Mutating a nanobody against a bacterial carboxymuconolactone decarboxylase

Target, carboxymuconolactone decarboxylase: MSRYENYSGRIVPRSAPFPDDIQQALDAIMRGNPPLVLFTTLARDPRLFFKFFAAGLLDRGNLTIRQREIVIDRITAQCGAEYEWGVHVATFAEAARLSGEQIRSLTSGTPDDTCWTDSERLLIRLCDSLHADCDVPEQLWDQLATTFTPEAILELLMLAGNYRTVSYLVRSLRLPTEPGAASFADYSGDTAGCTA

Starting nanobody, numbered sequentially along the chain like the target: QVQLVESGGGLVQAGGSLRLSCAASRRTSSLNAMAWFRQAPGKEREFVAKILTYHGVTTYGDSVKGRFTISRDKGKNTVYLQMDSLKPEDTAVYYCAAFDRRESFGFIVSTTYWGQGTQVTVSS

All structures here are predicted, and every binding outcome is computed from them rather than measured.

Trial 1 is T58H+R102H+E103I, and predicted binding worsens. In the starting binder, Thr58 and Arg102 only graze the target, while Glu103 in CDR3 lies against target Leu58 and Phe92. The mutant cannot be placed on the target with confidence, so no single mutation can be blamed. The starting design remains the running best.

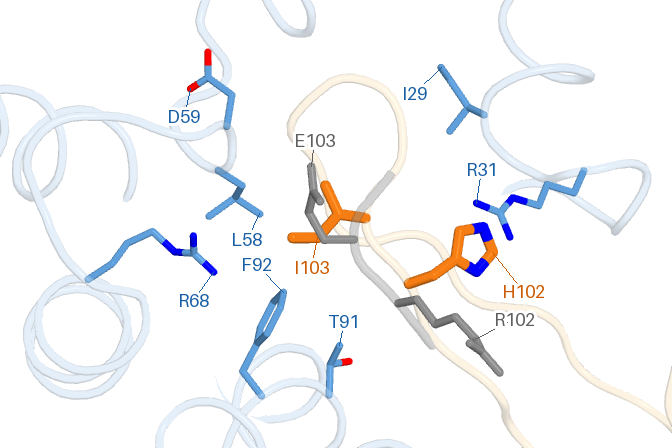
E103I and R102H near target Leu58, Thr91 and Phe92, with old side chains gray, new ones orange and target residues blue. Each close-up shows one of several predicted models, with close polar atoms joined by dashes; only those that persist from model to model count as bonds in the text.

Trial 2, R101F, greatly improves predicted affinity over the running best. Arg101 in CDR3 touches target Thr91 and hydrogen bonds to the Pro179 backbone. Phenylalanine gives up that bond but contacts both a target helix (Val87, Ala90, Thr91) and a loop (Glu178, Gly180, Ala181). A flat, nonpolar ring probably fills the space between them better than a flexible, charged chain. R101F is carried forward.

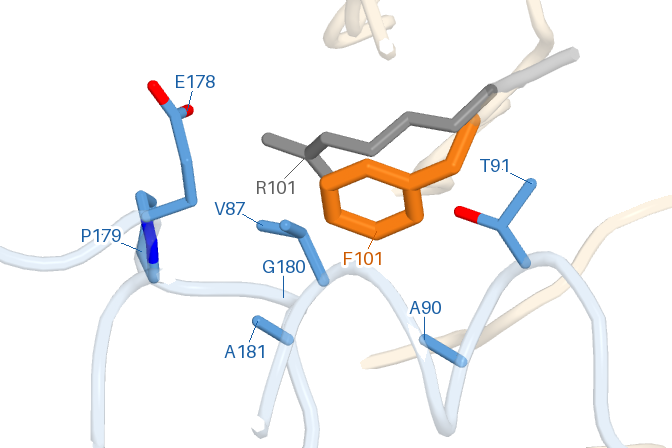
R101F with target Val87, Ala90, Thr91 and Glu178 to Ala181.

In trial 3, F107V in the binder's CDR3 leaves predicted binding about as it is. Phe107 meets target Phe39, Phe52 and Phe53, and valine loses only the Phe52 contact. A smaller hydrophobic group appears sufficient for this aromatic patch, but with no clear gain, Phe107 stays.

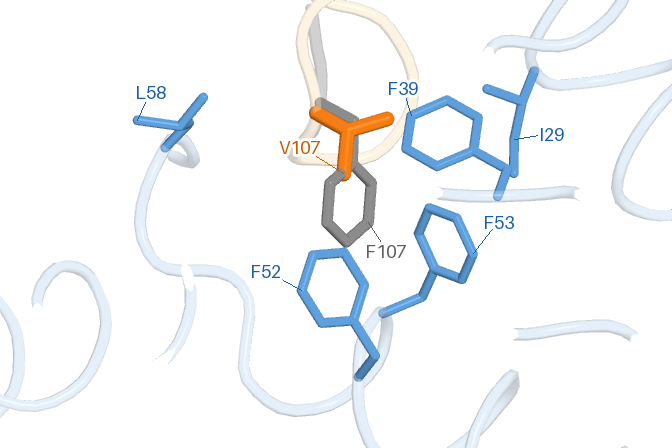
F107V with target Phe39, Phe52 and Phe53.

Trial 4, F101E+E103F+F107P, gives a large loss of predicted affinity. The binder's Phe101 ring becomes a carboxylate, Glu103 beside target Phe92 becomes aromatic, and Phe107 becomes a backbone-constraining proline. No reliable complex emerges. Charge at the largely nonpolar 101 site and a distorted CDR3 are both plausible causes, and the variant is dropped.

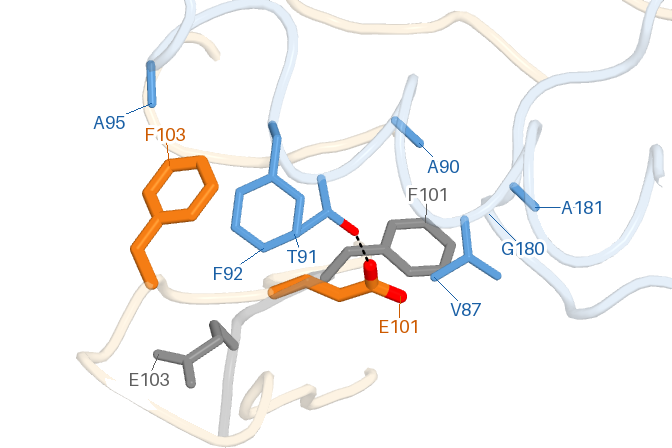
F101E and E103F with target Val87, Thr91, Phe92 and Gly180.

With H55R+S104G+V109K in trial 5, the modelled interaction is severely undermined. In the running best, His55 of CDR2 hydrogen bonds to target Leu98, Gly100 and Tyr187, Ser104 bonds to the target's Ile29 backbone, and Val109 rests on Ile29 and Met30. The mutant's placement is too uncertain to show which change matters, and none is kept.

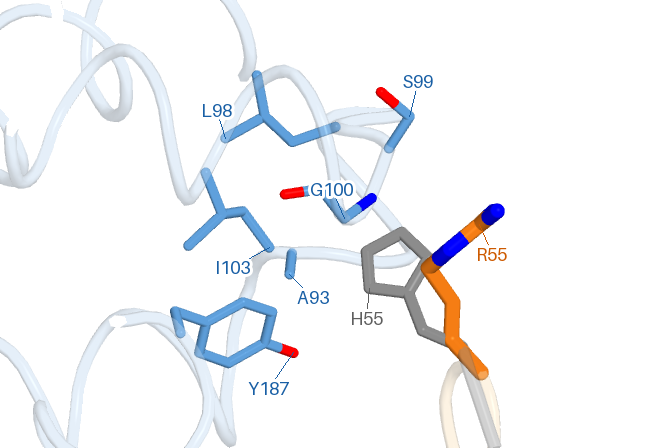
H55R with target Leu98, Ser99, Gly100 and Tyr187.

Trial 6 is T111S, and predicted binding holds. Binder Thr111 both touches and hydrogen bonds to target Asn33. Serine lacks the methyl group and loses the packing but keeps the bond, suggesting that the methyl adds little. The running best is unchanged.

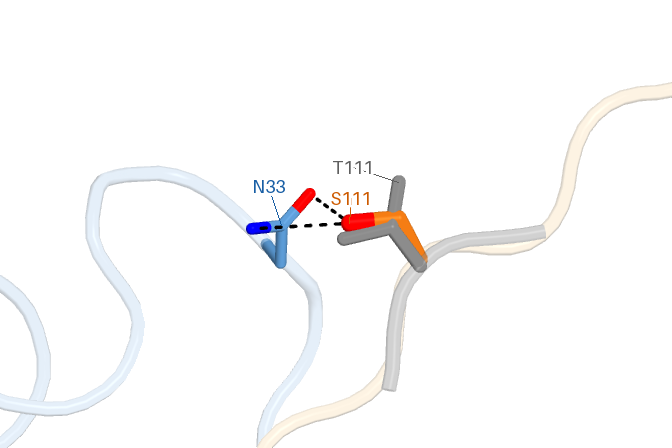
T111S beside target Asn33.

In trial 7, V57I+S104V improves predicted affinity over the running best. Ile57 in CDR2 covers target Asp186 and Tyr187 as valine does, with one more carbon. Val104 in CDR3 trades serine's backbone hydrogen bond for nonpolar contact with target Ile29. Added hydrophobic burial may outweigh the packing that binder Lys50 and Leu52 lose on target Gly180 and Ala182, though neither mutation can be credited alone. Both are kept.

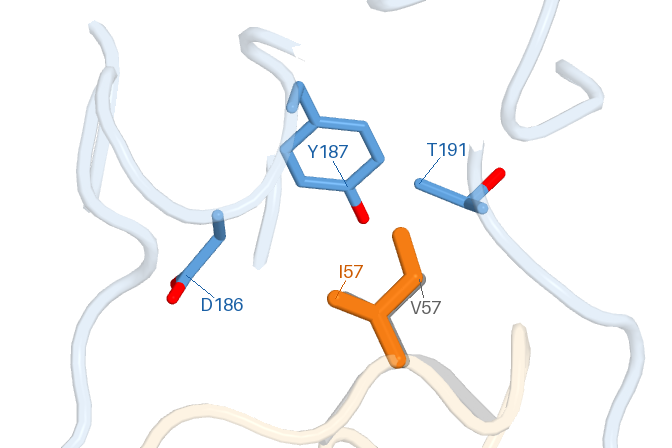
V57I with target Asp186 and Tyr187.

Trial 8, L52Y+I57T in the binder's CDR2, weakens predicted binding. Leu52 and Ile57 both lie on target Asp186 and Tyr187. Tyr52 leaves them and hydrogen bonds to the target's Val89 backbone, while Thr57 retains only Asp186. The new bond, and an added contact between binder His55 and target Ile103, apparently fail to make up for the lost nonpolar cover on Tyr187. The pair is discarded.

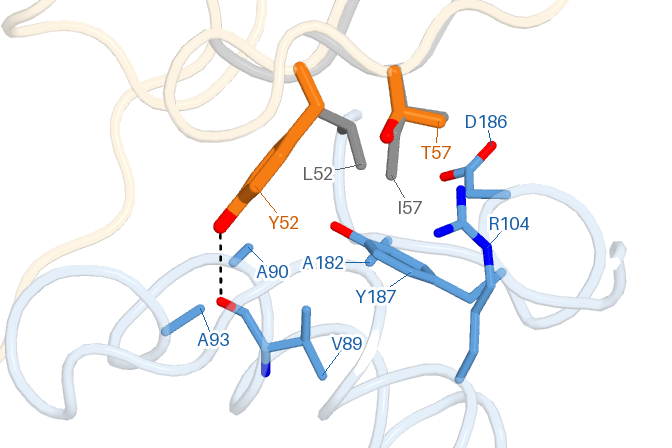
L52Y and I57T with target Val89, Asp186 and Tyr187.

Trial 9, H55L, brings a loss of predicted affinity. Binder His55 hydrogen bonds to the target's Leu98 and Gly100 backbones and to Tyr187, and also touches Ser99. Leucine keeps only packing on Tyr187. Binder Tyr54 picks up a bond to Leu98 and Ala33 settles on target Gly180, yet the site seems to need the compact polar ring. His55 stays.

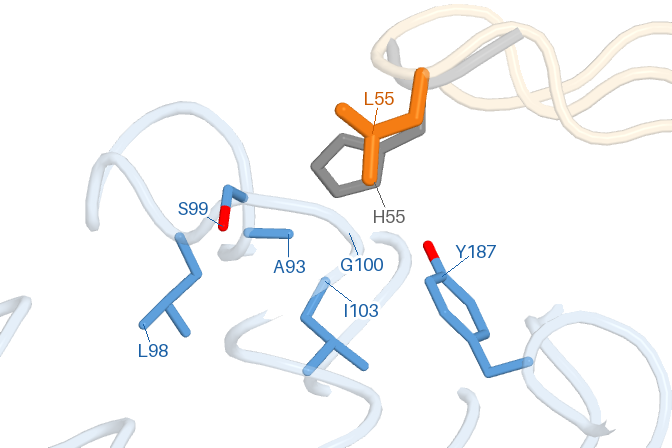
H55L with target Leu98, Ser99, Gly100 and Tyr187.

With S110L in trial 10, the modelled interaction is reinforced. Ser110 in CDR3 merely brushes target Asn33, Pro34 and Leu36. The longer leucine reaches target Pro179, probably making a useful hydrophobic contact from an underused position. This becomes the running best.

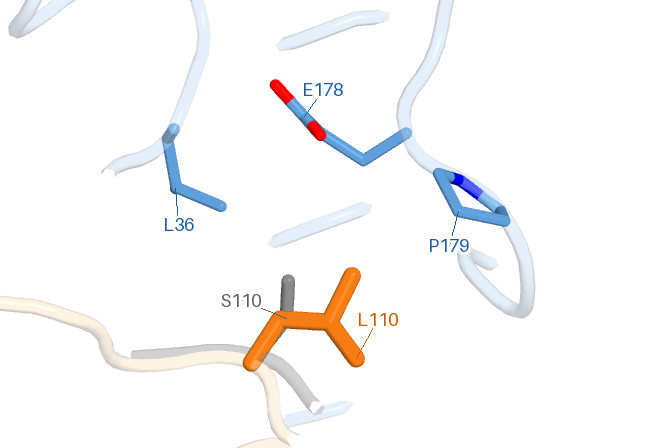
S110L with target Leu36, Glu178 and Pro179.

Trial 11 is F101L, and predicted binding worsens. Binder Phe101 spans the target's helix and the loop around Gly180, whereas leucine touches only Thr91. Hydrophobicity alone seems insufficient, since neither leucine nor the original arginine matches the ring's broad contact. Phe101 is retained.

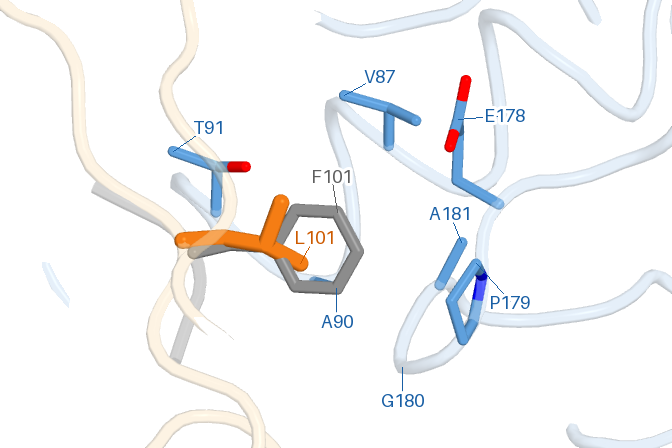
F101L with target Val87, Ala90, Thr91 and Glu178 to Ala181.

In trial 12, R102Y+I108L lowers predicted affinity relative to the running best. Binder position 102 stays on the fringe of the interface with either side chain. Leu108 keeps isoleucine's contacts with target Val87, His88, Thr91 and Phe92 but swaps Leu36 for Leu58. Binder Val109 loses target Asn33, while Leu52 regains Ala182. These small shifts do not clearly explain the result, and neither mutation is kept.

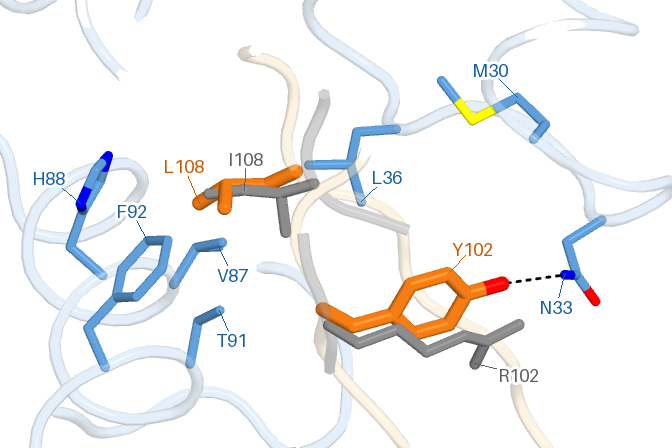
I108L and R102Y with target Leu36, Val87, His88, Thr91 and Phe92.

Trial 13, Y54A in the binder's CDR2, weakens predicted binding. Tyr54 rests on target Ala93 and Glu94, which alanine scarcely reaches. Among other shifts, binder Lys50 loses its salt bridge to target Asp186, and Leu52 moves from Asp186 to Ala182. The ring may therefore help seat the whole loop as well as supply contact. Tyr54 stays.

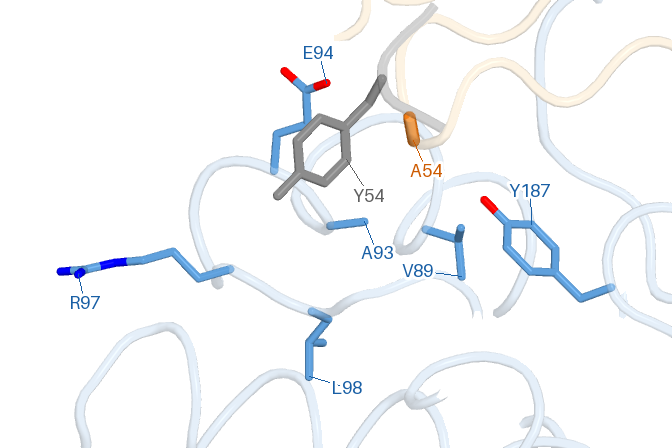
Y54A with target Ala93, Glu94 and Tyr187.

Trial 14, I108R, gives a loss of predicted affinity. Arginine in this CDR3 position forms a salt bridge with target Glu84 and reaches Phe39 and Leu58, but gives up isoleucine's contacts with Leu36 and His88. Burying a charge in such hydrophobic surroundings probably costs more than the bridge returns. Ile108 is retained.

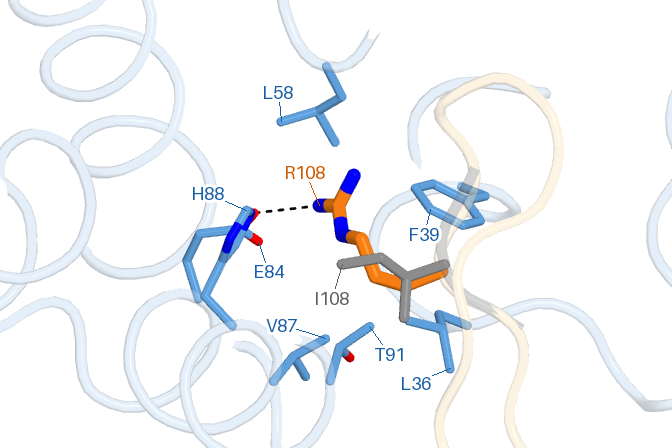
I108R with target Leu36, Phe39, Glu84 and His88.

With F99L in trial 15, the modelled interaction is badly undermined. Phe99 in CDR3 covers target Pro179 and Gly180, and leucine keeps only Gly180. Binder Asn32 also loses its packing on target Ala90. Aromatic rings stack well on proline and flat backbone, which may matter here, though the visible changes are modest for so large a drop. Phe99 stays.

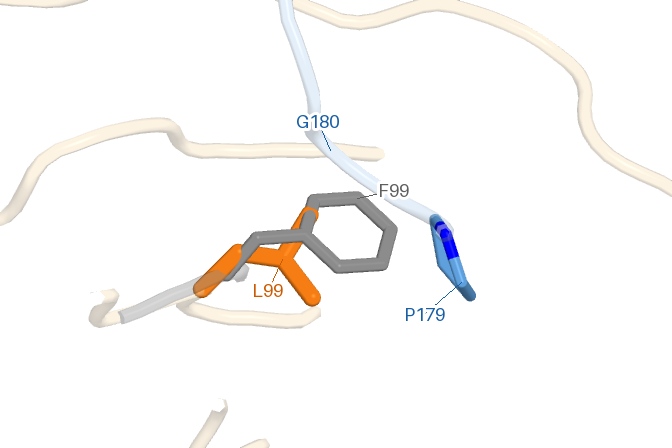
F99L with target Pro179 and Gly180.

Trial 16 is N32T+A33T+T111S, and predicted binding improves. In CDR1, Thr32 stays against target Ala90 but loses asparagine's bond to its backbone. Thr33 touches target Gly180 and hydrogen bonds to its backbone, where alanine is barely in contact. Ser111 keeps the bond to target Asn33, and binder Phe107 gains target Phe49. Since T111S alone makes little difference in trial 6, the CDR1 pair is the likelier source, although its members are not separated. All three are kept.

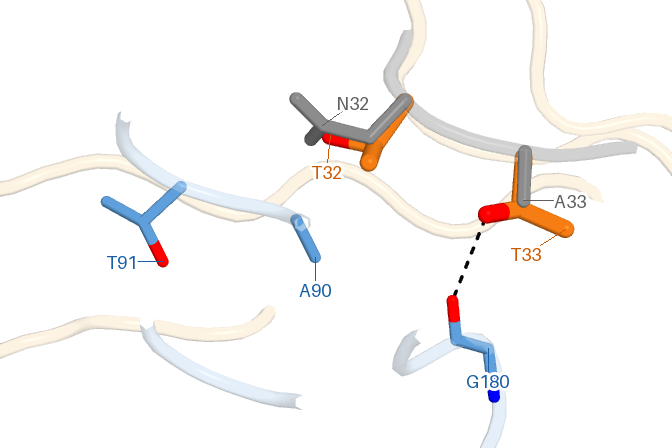
N32T and A33T with target Ala90, Thr91 and Gly180.

The overall best carries N32T+A33T+V57I+R101F+S104V+S110L+T111S and is predicted to bind far better than the start, with a confidently modelled interface.

Final sequence: QVQLVESGGGLVQAGGSLRLSCAASRRTSSLTTMAWFRQAPGKEREFVAKILTYHGITTYGDSVKGRFTISRDKGKNTVYLQMDSLKPEDTAVYYCAAFDFREVFGFIVLSTYWGQGTQVTVSS

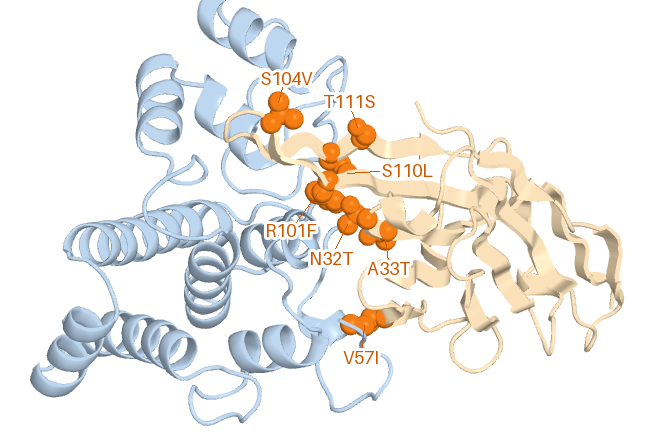
The final complex, with the target pale blue, the binder pale orange and side chains that differ from the start as orange spheres.

Against this target, the predictions favor aromatic rings at binder positions 99 and 101, one over target Pro179 and Gly180 and the other bridging that loop and the Val87 to Thr91 helix. Leucine falls short at both, but suits position 110, which also reaches Pro179. Further along the interface, CDR3 favors nonpolar side chains: isoleucine at 108 against target Leu36, Val87 and Phe92, and phenylalanine or valine at 107 against target Phe39 and Phe53. Serine or threonine serves at 111 to bond with target Asn33.

In CDR2, the predictions favor His55 for its hydrogen bonds and Tyr54 against target Ala93 and Glu94. The best design also has Leu52 and Ile57 over target Tyr187, Val104 on target Ile29, and threonines at 32 and 33, though these are only tested in combinations. Its Lys50 and Thr59, never mutated, pair with target Asp186.

The predictions argue against shrinking the rings at binder positions 54, 99 and 101, making 55 purely nonpolar, or putting arginine at 108. A new hydrogen bond or salt bridge is no guarantee of a predicted gain when it displaces close nonpolar packing.